Engineer: How can a binder cover exposed hydrophobic side chains while satisfying the charges around them? That is the problem posed by this phosphopantetheine attachment site from Amycolatopsis.

The target is: MSEKTAVTPAELRAFVVDHVARTTGLPAGEVDPAQPISALGVDSVHAIDLVVACERFLGRPVPDDLLWRALSIDAMVEQLTGGQG

The starting minibinder, our first template, is: SNDDDEEDARLMPRIINAFRDDFFEIVGDSEDSEELTREFGDFMYDLEEDAKSADEVVERQSRFLRELSRSYPVLRELAERFERFKENYEERKQ

Predicted structure:
Amino acid sequence: MSEKTAVTPAELRAFVVDHVARTTGLPAGEVDPAQPISALGVDSVHAIDLVVACERFLGRPVPDDLLWRALSIDAMVEQLTGGQG
Amino acid sequence: SNDDDEEDARLMPRIINAFRDDFFEIVGDSEDSEELTREFGDFMYDLEEDAKSADEVVERQSRFLRELSRSYPVLRELAERFERFKENYEERKQ
Repeated sequence: MSEKTAVTPAELRAFVVDHVARTTGLPAGEVDPAQPISALGVDSVHAIDLVVACERFLGRPVPDDLLWRALSIDAMVEQLTGGQG
Repeated sequence: SNDDDEEDARLMPRIINAFRDDFFEIVGDSEDSEELTREFGDFMYDLEEDAKSADEVVERQSRFLRELSRSYPVLRELAERFERFKENYEERKQ
């Protein structure tokens, strides 16, 4: 079974990159984790898909005050794994 | 506890706001911007007044885009993207 805290930043990053690649049709290698997801082509309803997917992957709700489309994948990972410690 | 009721309450306003954002991102530069803004405003007023669940919001927004895209081709891509969102949403419920 997975470890007690379950999800590392690296695991979450890989999950989010894969999700964004599927949403946008980009190859995973072209998903730049330092760019805002809006710049990668993620529209607002699909940002909700990502948020809900992240909540299920992490097993907990995420904060409502995140401006998801304005965040990069790196920033999302940092906020989701560093803010609940 | 019952996560479905809490998830629904969190999702409804998010979906409503995201839909508005995506709609105006497409429509704001459109030749039909004024007419589409009026149609959208009427729809969203009724939606926000009447809708009782995220399920209802998603269904009504999907129908709105499908119907309006028949007359306004600028909305066709948005309607297709929203259908993919709706499919994902329905899959999560299972």

Analyst: All structures and binding effects here are computed, not measured. Binder helices 1 and 4 form the interface, and each design is compared with the template, the best so far.

Engineer: With Arg14→Ile, Asp21→His and Asp22→Glu in the binder, does it attach better?

Analyst: No, it is predicted to attach far less well. These helix 1 residues originally engage target Asp64, Arg69 and Ser44, respectively. No reliable pose emerges, and the replacements share the blame.

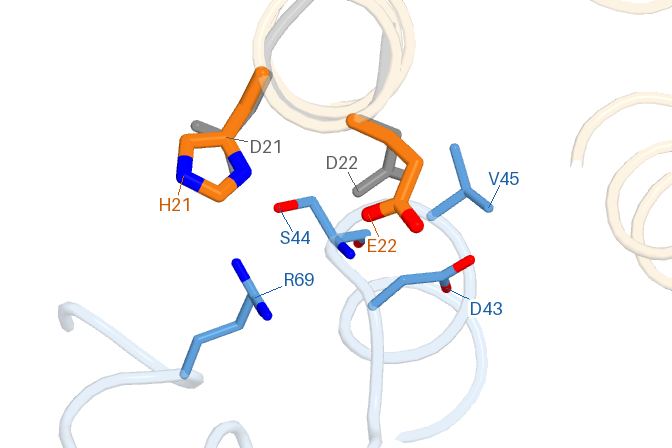
Asp21→His and Asp22→Glu overlaid on the template pose near target Asp43, Ser44, Val45 and Arg69, with old side chains gray, new ones orange and target residues blue. Throughout, dashed lines are the polar contacts of just the one model drawn; a bond that most other predictions lack is treated as absent in the text.

Engineer: Is binding lower or higher after Asp21→Ser?

Analyst: Much lower, by prediction. Serine only grazes target Ser44, losing aspartate's hydrogen bond there and its salt bridge to target Arg69. Binder Glu25 loses its bridge too, so the short serine apparently gives up contacts without supplying others.

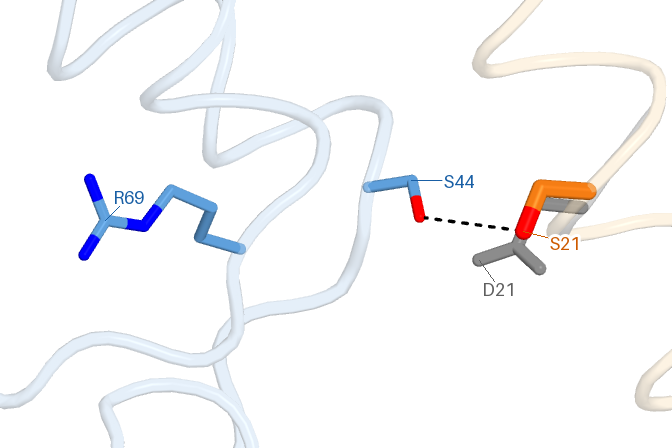
Asp21→Ser beside target Ser44 and Arg69.

Engineer: Is Phe19→Tyr tolerated?

Analyst: No, much predicted affinity is lost. Phe19 in helix 1 hardly reaches target Val45, yet tyrosine leaves no dependable pose. The contacts don't explain this.

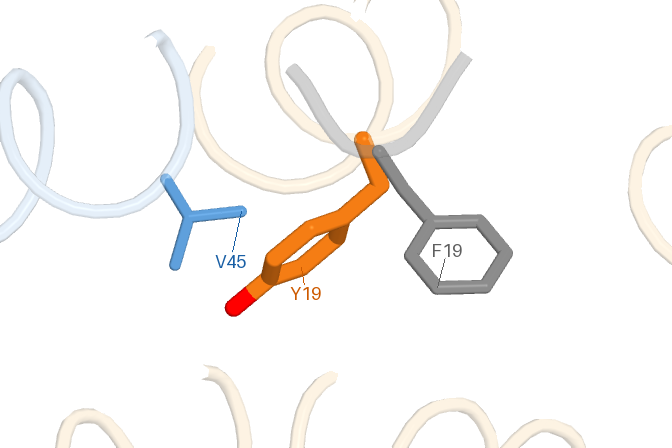
Phe19→Tyr near target Val45.

Engineer: Does Arg84→Asp sacrifice binding strength?

Analyst: No, predicted strength improves. On helix 4, arginine only brushes target His46, whereas aspartate hydrogen-bonds to it. A carboxylate plausibly suits histidine better, outweighing binder Glu7's lost salt bridge to target Arg56. This becomes the template.

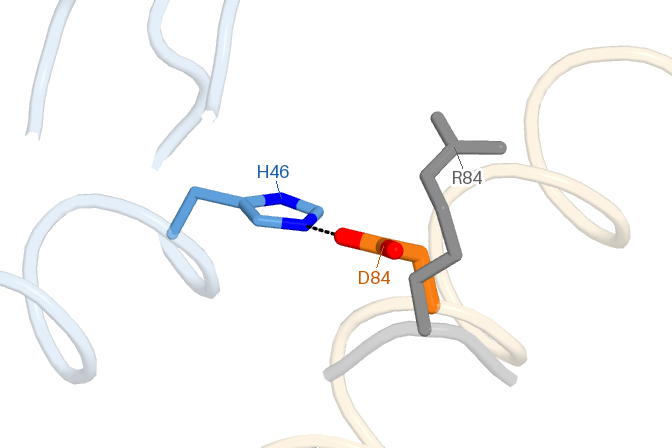
Arg84→Asp beside target His46.

Engineer: Which way does binding move with Asn17→Met, Asp21→Lys and Ser69→Ala?

Analyst: Upward, in the model. Asn17 has no stable contact, and Asp21 in this template barely reaches target Ser44. Methionine and lysine both lie against target Trp68, their long chains probably covering its ring. Binder position 69, in helix 3, stays off the interface. Binder Arg14 also gains a hydrogen bond to target Val62's backbone. Credit cannot be divided, and all three are carried forward.

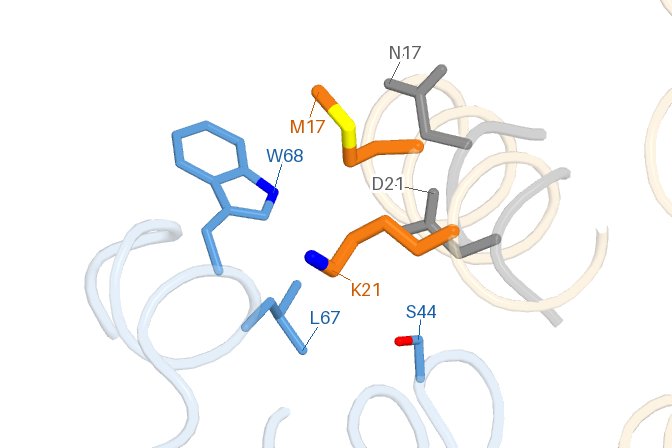
Asn17→Met and Asp21→Lys near target Ser44, Leu67 and Trp68.

Engineer: Determine whether binding rises after Pro13→Arg.

Analyst: No, predicted binding stays about flat. Neither residue holds a target contact from this helix 1 position, and the template stands.

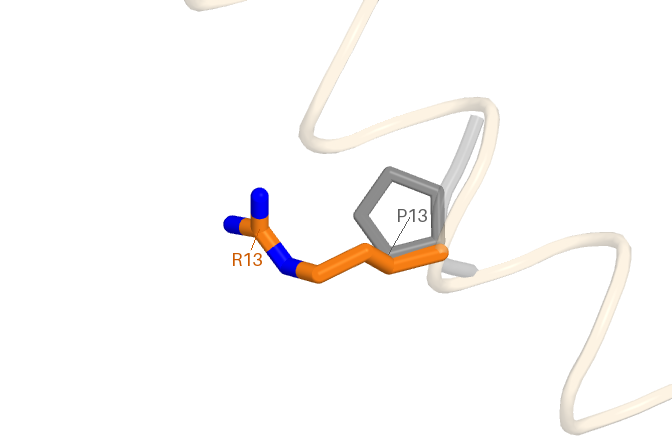
Pro13→Arg, with no target residue close enough to draw.

Engineer: Does the binder attach better after Leu11→Met and Arg81→Ser?

Analyst: Yes, it is predicted to attach better. On helix 1, methionine nestles against target Ile48 and Val52, which leucine scarcely reaches. On helix 4, serine trades arginine's salt bridge with target Asp43 for hydrogen bonds to Asp43 and His46. Either could help, and both join the template.

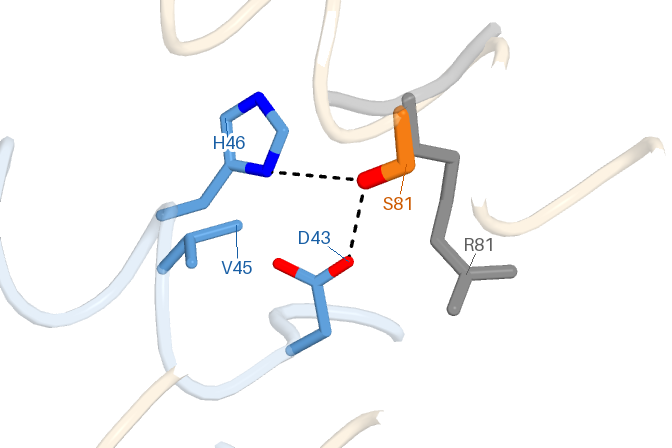
Arg81→Ser beside target Asp43, Val45 and His46.

Engineer: Is binding lower or higher with Asp22→Trp and Asp84→Leu?

Analyst: Far lower, as computed, with no trustworthy pose. Asp22 hydrogen-bonds to the backbone of target Ser44 and Val45, and Asp84 to target His46. Neither hydrophobic side chain can accept those bonds, a likely cause.

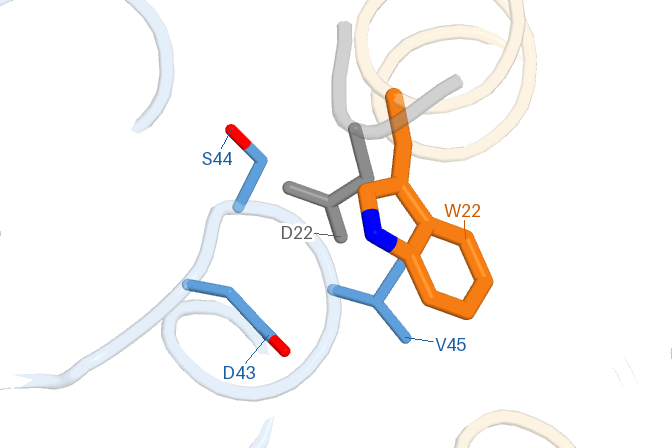
Asp22→Trp near target Asp43, Ser44 and Val45.

Engineer: Are Ala18→Pro, Phe19→Trp and Phe85→Leu tolerated?

Analyst: No, predicted affinity drops sharply and the pose is uncertain. Ala18 fits against target Ser44, Val45, Ile48 and Trp68, while Phe85 covers target Val45, Ile48 and Asp49. Proline may distort helix 1, tryptophan adds bulk and leucine offers less surface, but their effects are inseparable.

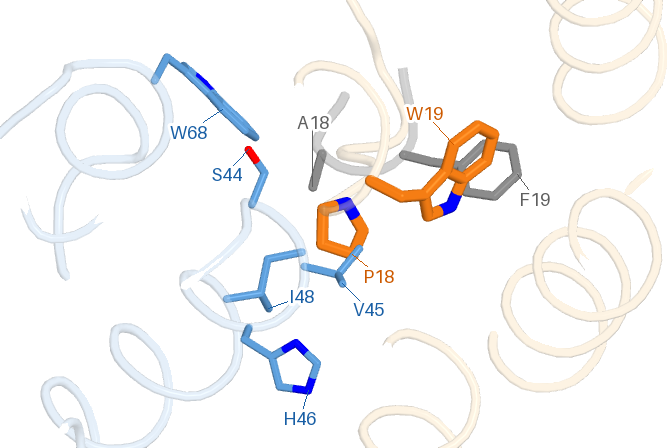
Ala18→Pro and Phe19→Trp overlaid on the template pose near target Ser44, Val45, His46, Ile48 and Trp68.

Engineer: Do Arg14→Tyr and Ser81→Lys sacrifice strength?

Analyst: Yes, a great deal of predicted strength, and no credible pose remains. The pair removes Arg14's salt bridges to target Glu55 and Asp64 along with the serine that bonds to target Asp43 and His46. Either loss could matter.

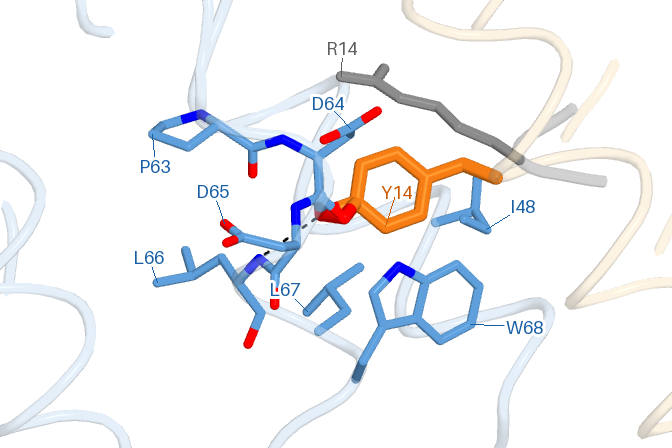
Arg14→Tyr near target Ile48, Asp64, Leu67 and Trp68.

Engineer: Which way does binding go with Asp22→Glu alone?

Analyst: Steeply downward, by prediction. Glutamate keeps the hydrogen bonds to target Ser44 but loses the one to Val45's backbone, and binder Ala18 and Lys21 leave target Trp68. One extra methylene seems to spoil a close fit.

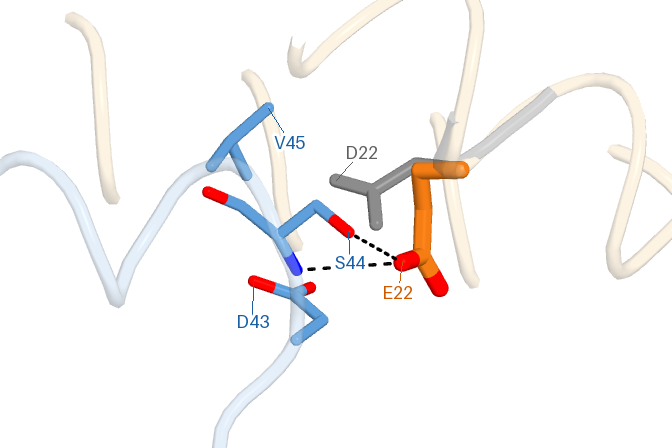
Asp22→Glu beside target Asp43, Ser44 and Val45.

Engineer: Does binding rise after Pro13→Arg, Phe23→Lys and Asn88→Ser?

Analyst: No, modelled binding falls greatly. Arg13 gains a salt bridge to target Asp64, but Ser88 on helix 4 loses asparagine's hydrogen bond to target Asp49. Position 23 contacts the target in neither form, though lysine might unsettle the fold. Since Pro13→Arg alone is neutral, the other two are likelier causes.

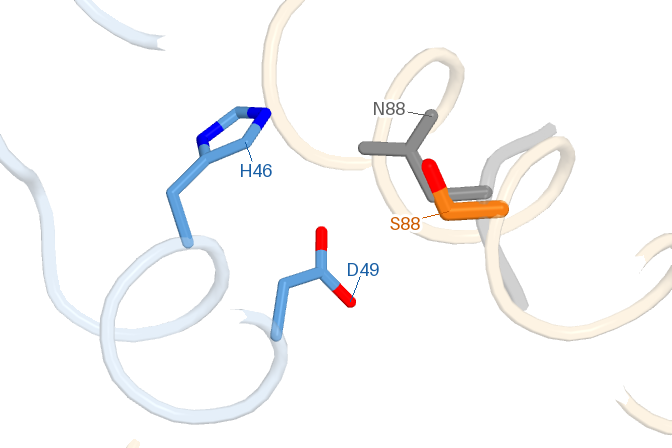
Asn88→Ser near target His46 and Asp49.

Engineer: Do Arg10→Tyr and Ala18→Asp make the binder attach better?

Analyst: No, it is expected to attach far less well, with no convincing pose. Tyrosine cannot reproduce Arg10's salt bridge from helix 1 to target Glu55, and aspartate would bring charge into alanine's largely hydrophobic niche. Both may contribute.

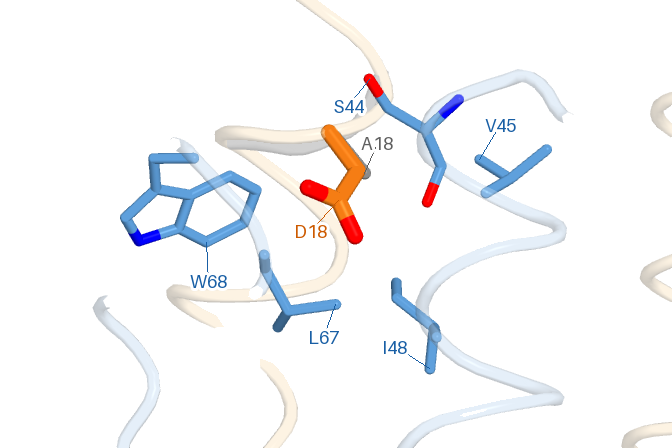
Ala18→Asp overlaid on the template pose near target Ser44, Val45, Ile48, Leu67 and Trp68.

Engineer: Is binding lower or higher with Arg14→Tyr alone?

Analyst: Much lower in the prediction, again without a reliable pose. Arginine rests on target Ile48 and Leu67 while bonding to Glu55, Asp64 and Val62's backbone. A neutral ring presumably cannot do both jobs.

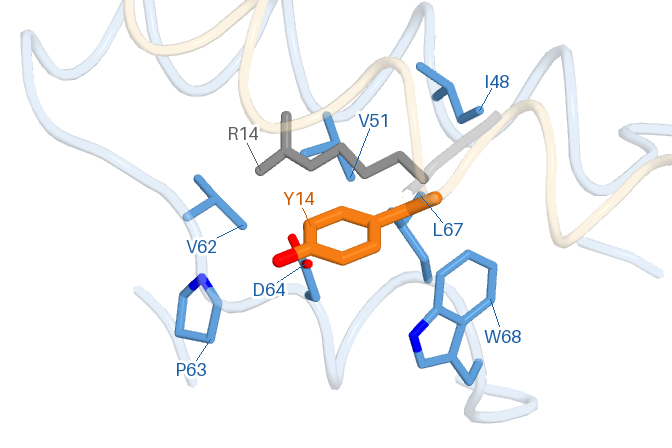
Arg14→Tyr overlaid on the template pose near target Ile48, Val62, Asp64 and Leu67.

Engineer: Is Arg14→Tyr tolerated alongside Asp22→Glu?

Analyst: No, the predicted loss is large and the pose unresolved. Each is harmful alone, and together they presumably weaken the hold on both the target's acidic pair and its Val45 backbone.

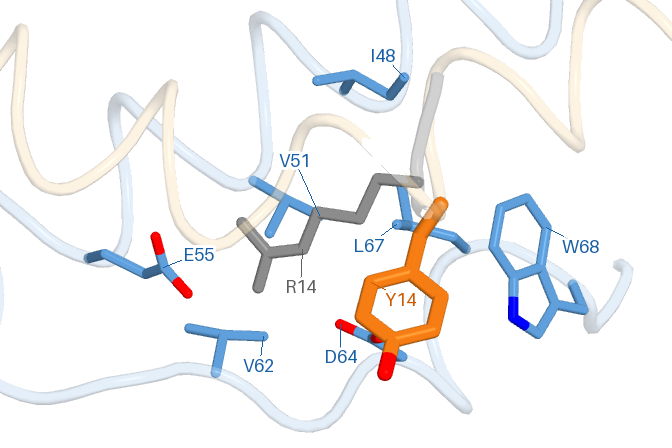
Arg14→Tyr overlaid on the template pose near target Ile48, Glu55, Val62 and Asp64.

Engineer: Do Arg10→Asn and Met11→Phe sacrifice strength?

Analyst: Yes, computed strength suffers badly. Asparagine loses the salt bridge to target Glu55, and phenylalanine keeps target Ile48 but misses Val52. Lost charge, a stiffer side chain or both could be responsible.

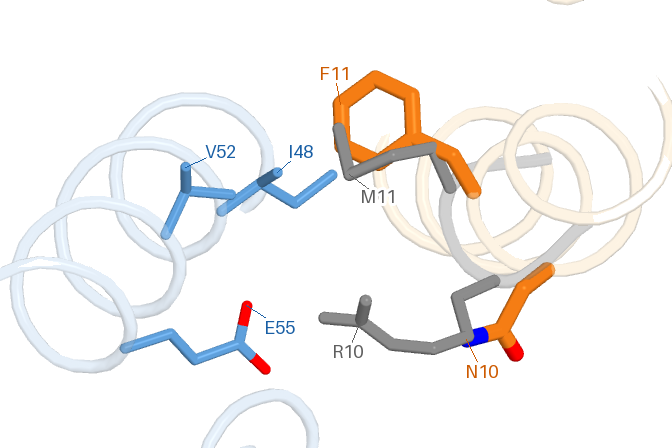
Arg10→Asn and Met11→Phe near target Ile48, Val52 and Glu55.

Engineer: Which direction does binding take with Arg14→His?

Analyst: Far downward, in the model. Histidine touches target Val51 and hydrogen-bonds to Glu55, but both salt bridges vanish. The binder shifts, pulling its Ala18 off target Ser44 and Val45. Arginine's reach and charge appear to set the pose.

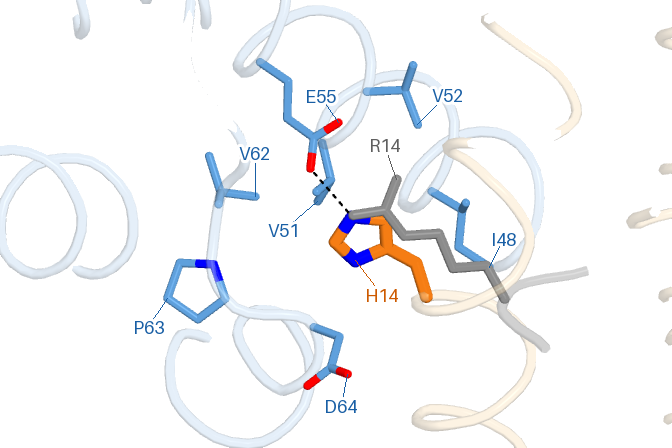
Arg14→His near target Ile48, Val51, Glu55 and Asp64.

Engineer: Determine whether binding rises after Arg10→Glu and Phe82→Leu.

Analyst: No, predicted binding falls steeply. Glutamate loses the bridge to target Glu55 and may repel it. On helix 4, leucine barely meets target Val45, which phenylalanine covers, and binder Asn88 releases target Asp49. Neither replacement is isolated.

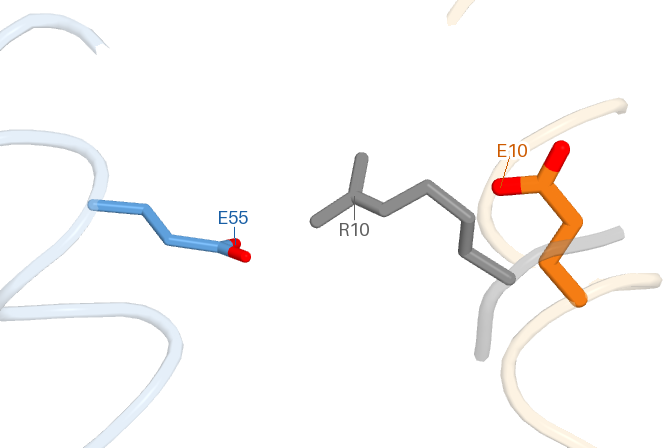
Arg10→Glu near target Glu55.

Engineer: Which design is best overall?

Analyst: The template carrying Leu11→Met, Asn17→Met, Asp21→Lys, Ser69→Ala, Arg81→Ser and Arg84→Asp. It has a confidently modelled interface and is predicted to bind far better than the start.

Its sequence is: SNDDDEEDARMMPRIIMAFRKDFFEIVGDSEDSEELTREFGDFMYDLEEDAKSADEVVERQSRFLRELARSYPVLRELAESFEDFKENYEERKQ

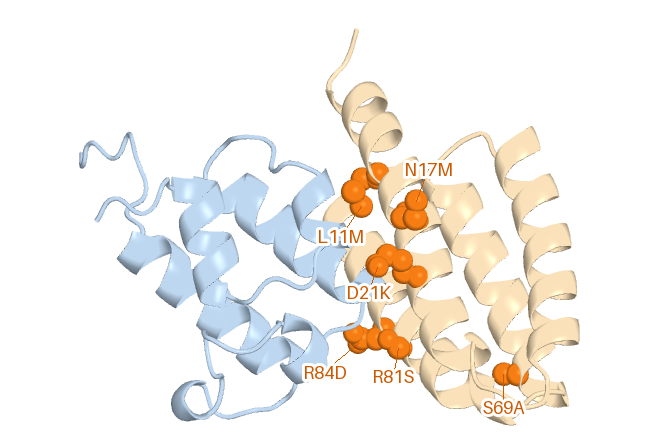
The final complex, with the target pale blue, the binder pale orange and replaced side chains as orange spheres.

Engineer: What does this target want from a binder?

Analyst: The predictions most clearly favor arginine at binder position 14, bridging target Glu55 and Asp64, and a short aspartate at 22 against the backbone of target Ser44 and Val45. Aspartate at 84 suits target His46, and phenylalanine is preferred to tyrosine at 19.

With evidence only from combined replacements, they favor binder Met11, a small Ala18, Phe82 and Phe85 over the target's Val45, Ile48 and Val52 patch, and long chains at binder 17 and 21 on target Trp68. Around these, binder Arg10 pairs with target Glu55, binder Ser81 with target Asp43 and His46, and binder Asn88 with target Asp49.

They argue against neutral rings at binder 14, longer side chains at 22, serine at 21 and, less certainly, proline or charge at 18 and loss of the positive charge at 10.